# A nanobody against a DUF6950 family protein

The target was a DUF6950 family protein from Enterobacterales: MEIQVMNKRTRIQHLLAHAEEVLSKPYELGTNDCNIIVVRAIDILCDTEYTPIAYGQYSTVKDGLQIFKDNGYEDLEDLVSKHGVITEFPVIGDIMIDNLNASIVLNDVILAVNHTTKQFEVKRLSEYRDKVFYTIKG

The starting nanobody had this sequence: DVQLVESGGGLVQPGGSLRLSCAASESISNYPLMAWYRQGPGEQRELVAVIFSNGHTVYADSVKGRFTISRDNAKNMVYLLMSNLRPEDTAVYYCNRVDDGPWGQGTQVTVSS

Predicted complex (target, then binder):
Amino acid sequence: MEIQVMNKRTRIQHLLAHAEEVLSKPYELGTNDCNIIVVRAIDILCDTEYTPIAYGQYSTVKDGLQIFKDNGYEDLEDLVSKHGVITEFPVIGDIMIDNLNASIVLNDVILAVNHTTKQFEVKRLSEYRDKVFYTIKG
Amino acid sequence: DVQLVESGGGLVQPGGSLRLSCAASESISNYPLMAWYRQGPGEQRELVAVIFSNGHTVYADSVKGRFTISRDNAKNMVYLLMSNLRPEDTAVYYCNRVDDGPWGQGTQVTVSS
Repeated sequence: MEIQVMNKRTRIQHLLAHAEEVLSKPYELGTNDCNIIVVRAIDILCDTEYTPIAYGQYSTVKDGLQIFKDNGYEDLEDLVSKHGVITEFPVIGDIMIDNLNASIVLNDVILAVNHTTKQFEVKRLSEYRDKVFYTIKG
Repeated sequence: DVQLVESGGGLVQPGGSLRLSCAASESISNYPLMAWYRQGPGEQRELVAVIFSNGHTVYADSVKGRFTISRDNAKNMVYLLMSNLRPEDTAVYYCNRVDDGPWGQGTQVTVSS
């Protein structure tokens, strides 16, 4: 079975399983951070292979940014913009960008990092209406 | 198509308790995320509580400490235990699997003296 034959419902199920895994682990640069959770979501939705390039390959913010530049992107948002379009009405599977932070939309909630506790949390989408959202084109 | 049937609503006095039930027509073990929503008179439907298959839960601030969401995968049931009810909790309550699936008819909760 090849990954690119998955239908939308199966991809959403994999995305929700990904969210569960993210919540089970502490925030960690290079393995469970905003870059990794988003590129893995894009890989699930679009059948791309970004995760193997980035996972475990950096431990600082600066080195994480360099991974994107080495692969032809200015930053995480640049990568996201190649796979999606801006939306005013985010739905499950969409990506929120807030400067250097990124979150996955899980319908009425988002999967977001708490920078004080260094943990991922689920937050209400309604609290983030002024941020940029991308609908990912699978 | 999955069907979701909400029940357990009714008229209750402020401070009272109710237990809402959501019966699914197919196994909910395949749904990593289930949720309760509510829609008050003239209001938009809003998220009340979410439960992941691993037991992780999220609550709206207005219900934290008063409401408890749970799921019983063996019985294909999702529950919302509501305690210390207030008039502002008056709404039609809906459960959903948090994807493109359909909505049920909901169950009316009315909190009034």

The site on the target comprised a helical stretch from R9 to S24, strand residues including L106, V109, E121, V122 and R124, loop residues I92, N107 and D108, and the helical E127. Numbering runs sequentially along each chain, without an antibody scheme.

All structures and binding effects here came from computation, with nothing measured. Each candidate was built on and compared with the best design so far, called the reference. The first reference, the starting nanobody, had no reliably modelled pose.

## The three CDR loops

The first candidate, L33P+S53H, was a predicted loss. It put a rigid proline in CDR1 and an imidazole ring in CDR2. Neither it nor the reference docked convincingly, so there were no contacts to explain the result.

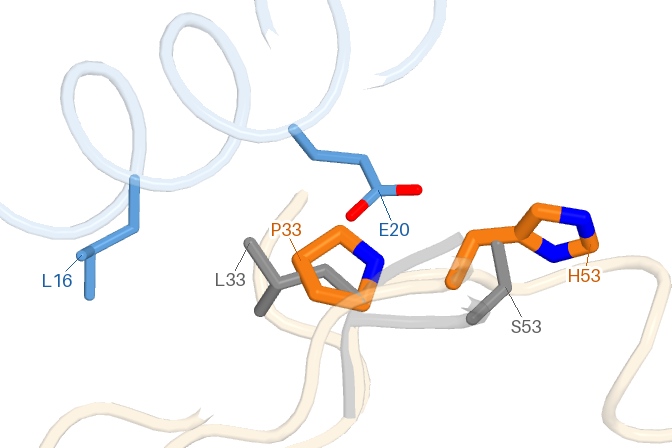
L33P+S53H near target L16 and E20, with the old binder laid onto the new pose; old side chains are gray, new ones orange and target residues blue. Each close-up shows one of several predicted models, with close polar atoms joined by dashes; only those that persist from model to model count as bonds in the text.

R97P+D100E, in CDR3, was predicted to weaken binding. Proline removed a positive charge and restricted the backbone, while glutamate lengthened an acidic side chain. The pose remained uncertain, and so did the cause.

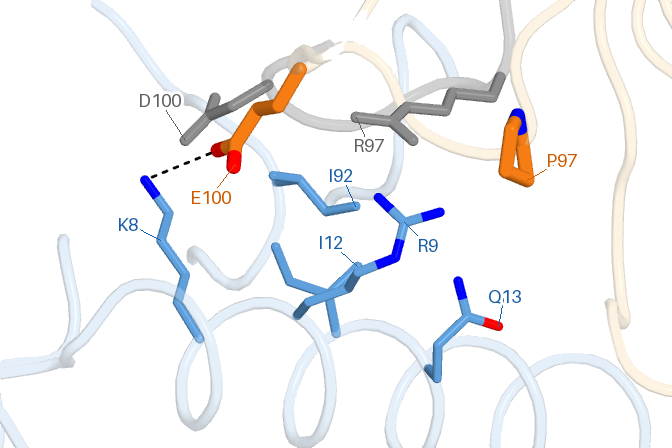
R97P+D100E with target K8, R9, I12, Q13 and I92.

H56Y+V98L was expected to enhance affinity and became the reference. A defined pose emerged, in which CDR2's Y56 lay against target L23, E121 and V122 and hydrogen-bonded to the V122 backbone. CDR3's L98 only grazed target L16, I92 and L106 through D108. Tyrosine, with a ring for nonpolar surface and a hydroxyl for exposed backbone, looked the likelier contributor, but neither substitution was tested alone.

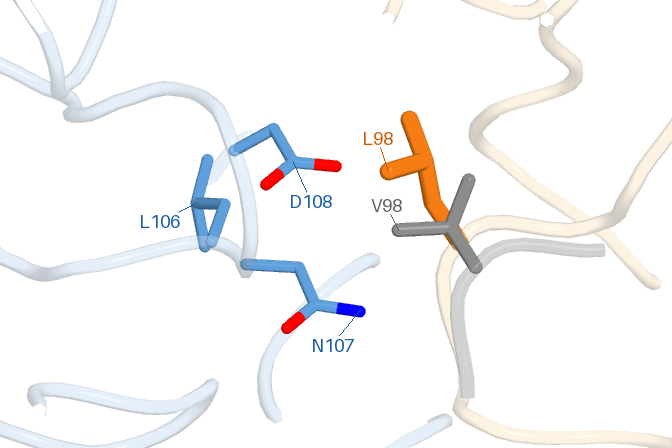
V98L with target L106, N107 and D108.

For L33I+G101V, the prediction was neutral, and the reference stayed. Isoleucine rested on target L16 as leucine had, and CDR3 position 101 made no lasting contact with either side chain. L16 apparently accepted either aliphatic shape.

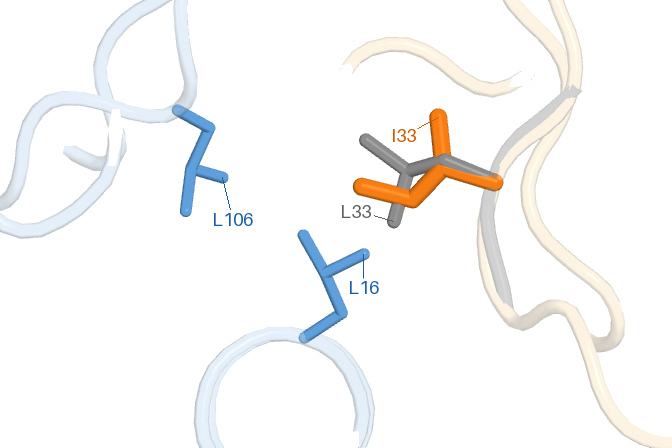
L33I with target L16 and L106.

P32V+S53R brought a large predicted gain and was carried forward. In CDR1, V32 kept proline's contact with target L16 and also reached E20. In CDR2, serine's hydrogen bond to E20 gave way to an arginine that lay along the glutamate and formed a salt bridge, a plausible source of improvement.

Elsewhere, binder F52 exchanged its contact with target E20 for one with L106, the L98 backbone hydrogen-bonded to target N107, and binder D99 met L16. The benefit may therefore have been spread across the interface.

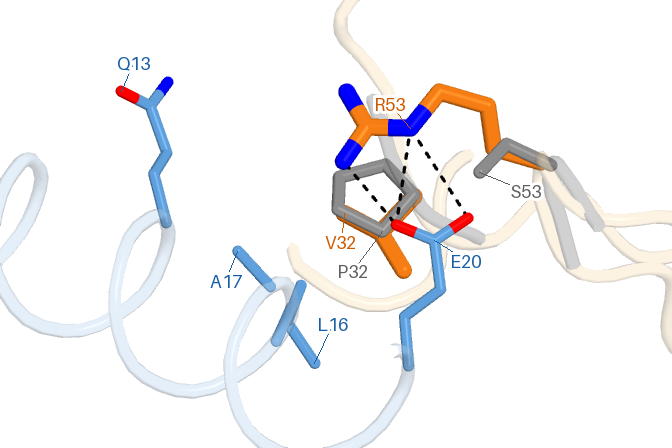
P32V+S53R with target Q13, L16, A17 and E20.

## CDR2 beside target E20 and V122

N54Y+Y56F was predicted to be severely damaging. Binder N54 had touched target E20 and made a backbone hydrogen bond with it, while Y56 had bonded to V122. With a bulky ring at 54 and no hydroxyl at 56, the model found no dependable pose. Either substitution could have been responsible.

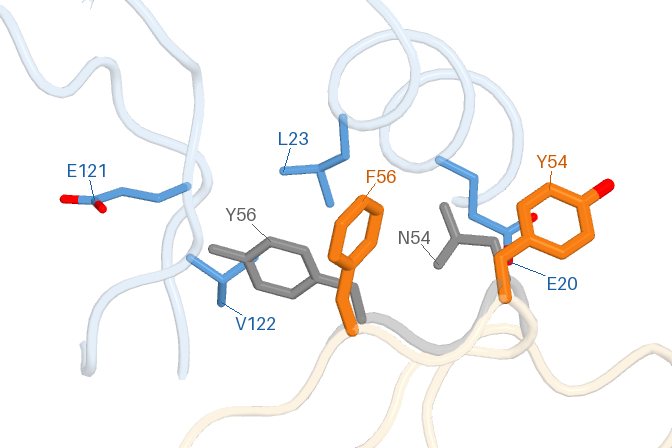
N54Y+Y56F with target E20, L23, E121 and V122.

Y56F+Y59I was expected to reduce affinity sharply. F56 still touched target L23 but lost E121 and V122, including the hydrogen bond. Nearby, I59 gave up tyrosine's faint contact with target R124. Binder V32 gained target A17, but the contacts from F52 to L106, L98 to the N107 hydrogen bond, and D99 to L16 all lapsed. Because Y59 had made so little contact, the missing hydroxyl at 56 was the more likely cause.

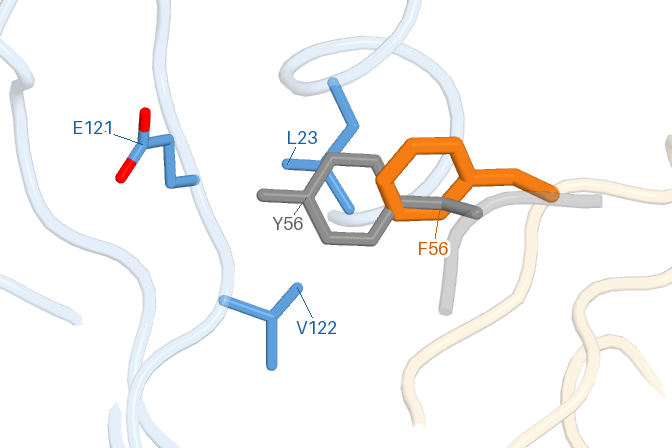
Y56F with target L23, E121 and V122.

With L33F+R53K came a large predicted loss, and no credible pose. Phenylalanine may have been too bulky beside target L16, where leucine and isoleucine had fitted. Lysine kept the charge that had paired with target E20 but lacked arginine's flat, multidentate guanidinium group. The two effects could not be separated.

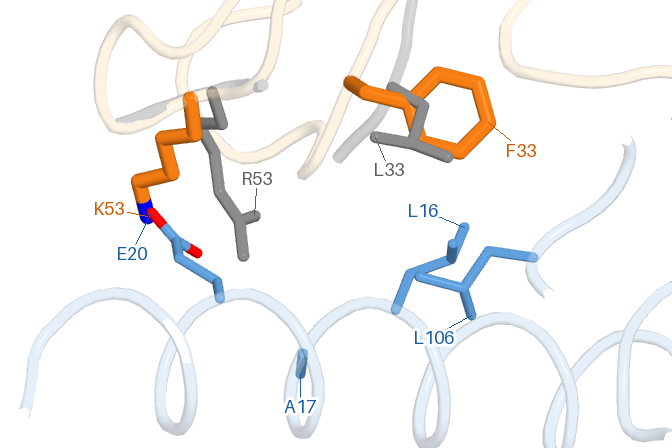
L33F+R53K with target L16, A17, E20 and L106.

R53G+R97G was predicted to be strongly deleterious. G53 offered target E20 only a backbone hydrogen bond in place of the salt bridge and side-chain packing. G97 removed a positive charge near target R9, and binder D99 now paired with R9. However, F52 moved from target L106 back to E20, L98 lost its bond to N107, and D99 left L16. Relieving the repulsion apparently could not offset these losses, and two glycines may also have loosened the loops.

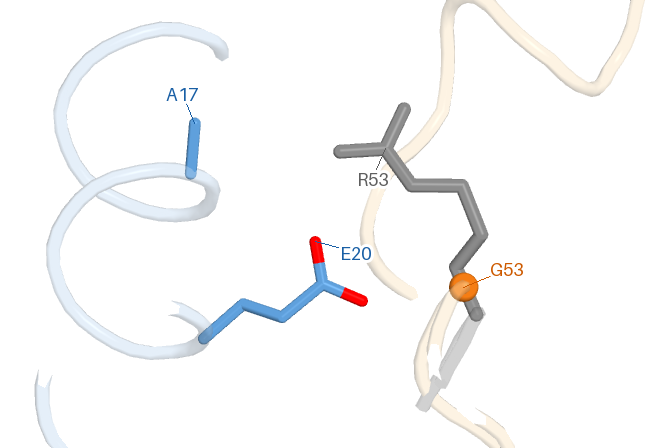
R53G with target A17 and E20.

## The target strands and the N107 loop

V58I+L98V was predicted to weaken binding greatly, although the contacts did little to explain it. In CDR2, I58 added target V109 to valine's contact with V122. V98 retained leucine's packing and backbone hydrogen bond with target N107. The one evident liability was that framework D61 came close to target E127, another negative charge.

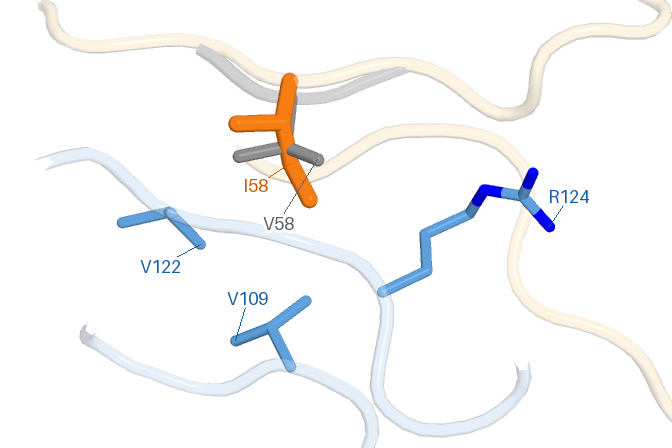
V58I with target V109, V122 and R124.

F52W+L98V was also expected to reduce affinity substantially. Binder F52 had sat among target L23, L106 and V122, and the candidate had no trustworthy pose. An indole may have been too large for this hydrophobic patch, but L98V, shared with the previous candidate, could also have been to blame.

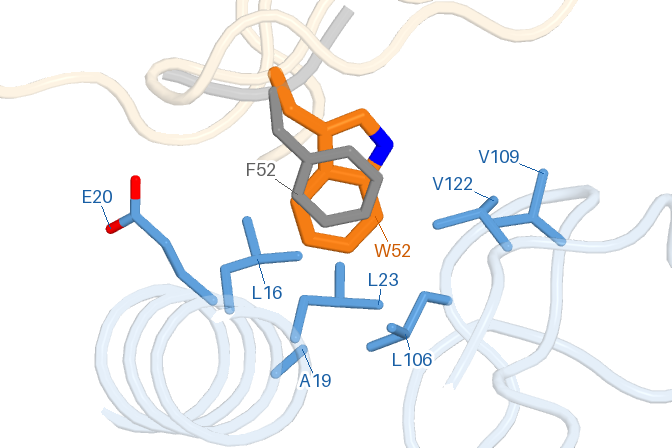
F52W with target L16, A19, E20, L23, L106, V109 and V122.

For F52L+D99K, the predicted loss was large, and again the pose was unresolved. Leucine offered less surface to the same patch. Lysine reversed the charge of a CDR3 residue that had touched target L16, possibly putting it at odds with the nearby target R9.

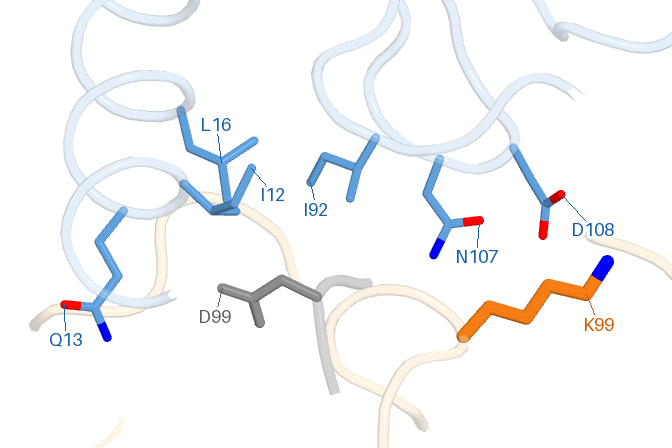
D99K, laid onto the earlier design's pose, with target I12, Q13, L16, I92, N107 and D108.

F52Y+R53S was predicted to be highly damaging. The pose shifted, with Y52 hydrogen-bonding to the backbone of target L106 and D108 and lying against V109 and V122. S53 had no salt bridge to E20 and only brushed L23 and V122.

Binder V32, Y56 and V58 gained contacts with target E20, R124 and D108, respectively, while framework Y37 and L47 lost their hold on D108. The new hydrogen bonds seemed a poor exchange for the previous arrangement.

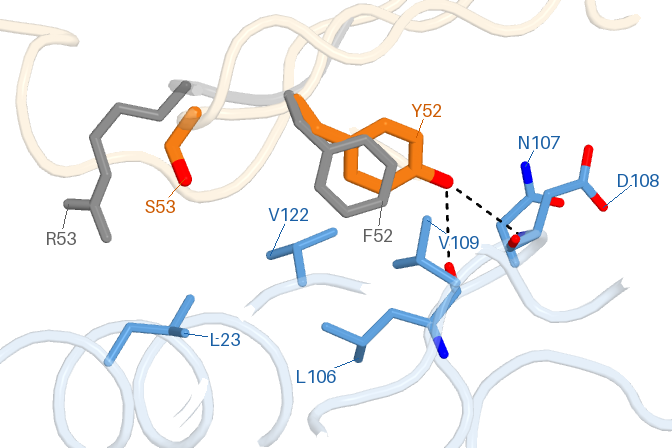
F52Y+R53S, with the old binder laid onto the new pose, beside target L23, L106, N107, D108, V109 and V122.

## Positions facing target L16, L23 and V122

L33V+V58Y was predicted to be beneficial and became the reference. The smaller V33 still reached target L16, and Y58 covered both V109 and V122, where valine had touched only V122. Isoleucine had reached both as well, so any advantage of tyrosine may have come from its broad ring, though the partner substitutions differed.

Around them, binder V32 gained target A17, F52 traded L106 for E20, and Y56 lost E121. R53 kept its salt bridge to E20 and replaced its packing there with a backbone hydrogen bond.

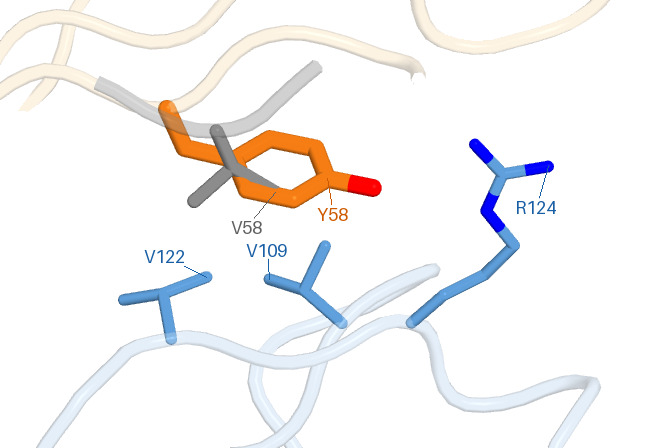
V58Y with target V109, V122 and R124.

Y56K+R97M was a predicted loss. K56 barely reached target L23 and lost both the packing and the hydrogen bond at V122. M97 skimmed target L16 just as arginine had, and binder L98 came away from N107. A flexible lysine was probably a poor replacement for the ring and hydroxyl.

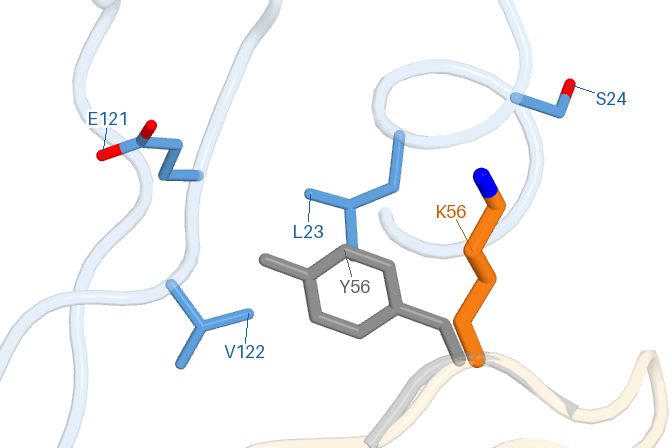
Y56K with target L23, S24, E121 and V122.

Y56R+L98Q was expected to reduce affinity markedly. R56 touched target L23 and hydrogen-bonded to the backbone of L23 and F120, but left V122. Q98 stayed against target N107 and bonded to its backbone. Framework L47 gained a backbone hydrogen bond with target R124 and D61 moved clear of E127, while R53 lost its backbone bond to E20. The added polar contacts apparently did not make up for the loss of tyrosine, leucine or both.

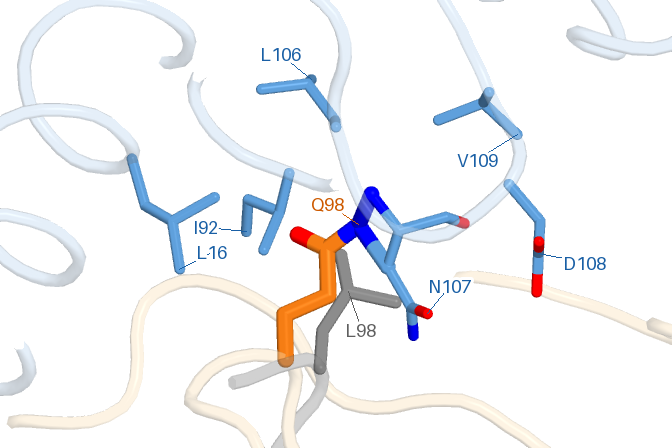
L98Q with target L16, I92, L106, N107, D108 and V109.

## The interface as a whole

The best design overall combined P32V+L33V+S53R+H56Y+V58Y+V98L: DVQLVESGGGLVQPGGSLRLSCAASESISNYVVMAWYRQGPGEQRELVAVIFRNGYTYYADSVKGRFTISRDNAKNMVYLLMSNLRPEDTAVYYCNRLDDGPWGQGTQVTVSS

It showed a large predicted gain over the start and had a confidently modelled interface.

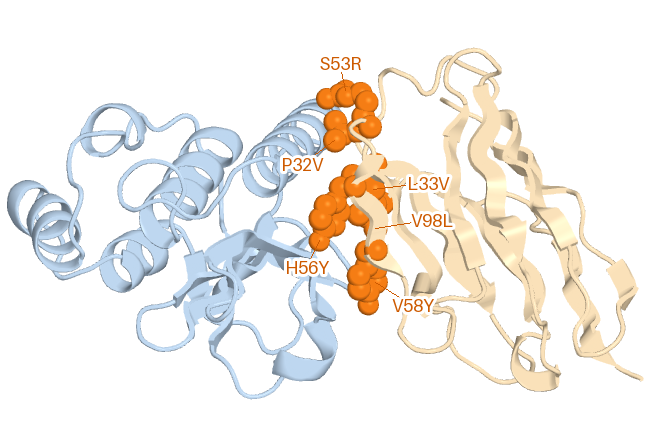
The whole final complex, with the target pale blue, the binder pale orange and side chains that differ from the start as orange spheres.

The predictions favored a binder centered on CDR2, with R53 pairing with target E20 and N54 adding a backbone hydrogen bond. Three aromatic residues covered the adjoining surface: F52 on target A19, E20, L23 and V122, Y56 on L23 and V122 with a bond to the V122 backbone, and Y58 on V109 and V122.

Around that core, they favored compact aliphatic residues at binder 32 and 33 against target L16, and leucine at 98 beside N107. Binder D1 paired with target R9, D99 hydrogen-bonded to Q13, and L47 rested on D108. Binder D61 remained near target E127, a possible repulsion that no substitution at 61 tested.

Since substitutions came in pairs, the cautions are inferences. The predictions disfavored replacing F52, R53, Y56 or L98, even with close relatives, placing a bulky ring at 33 or 54, and trading the hydrophobic contacts and the E20 salt bridge for extra hydrogen bonds.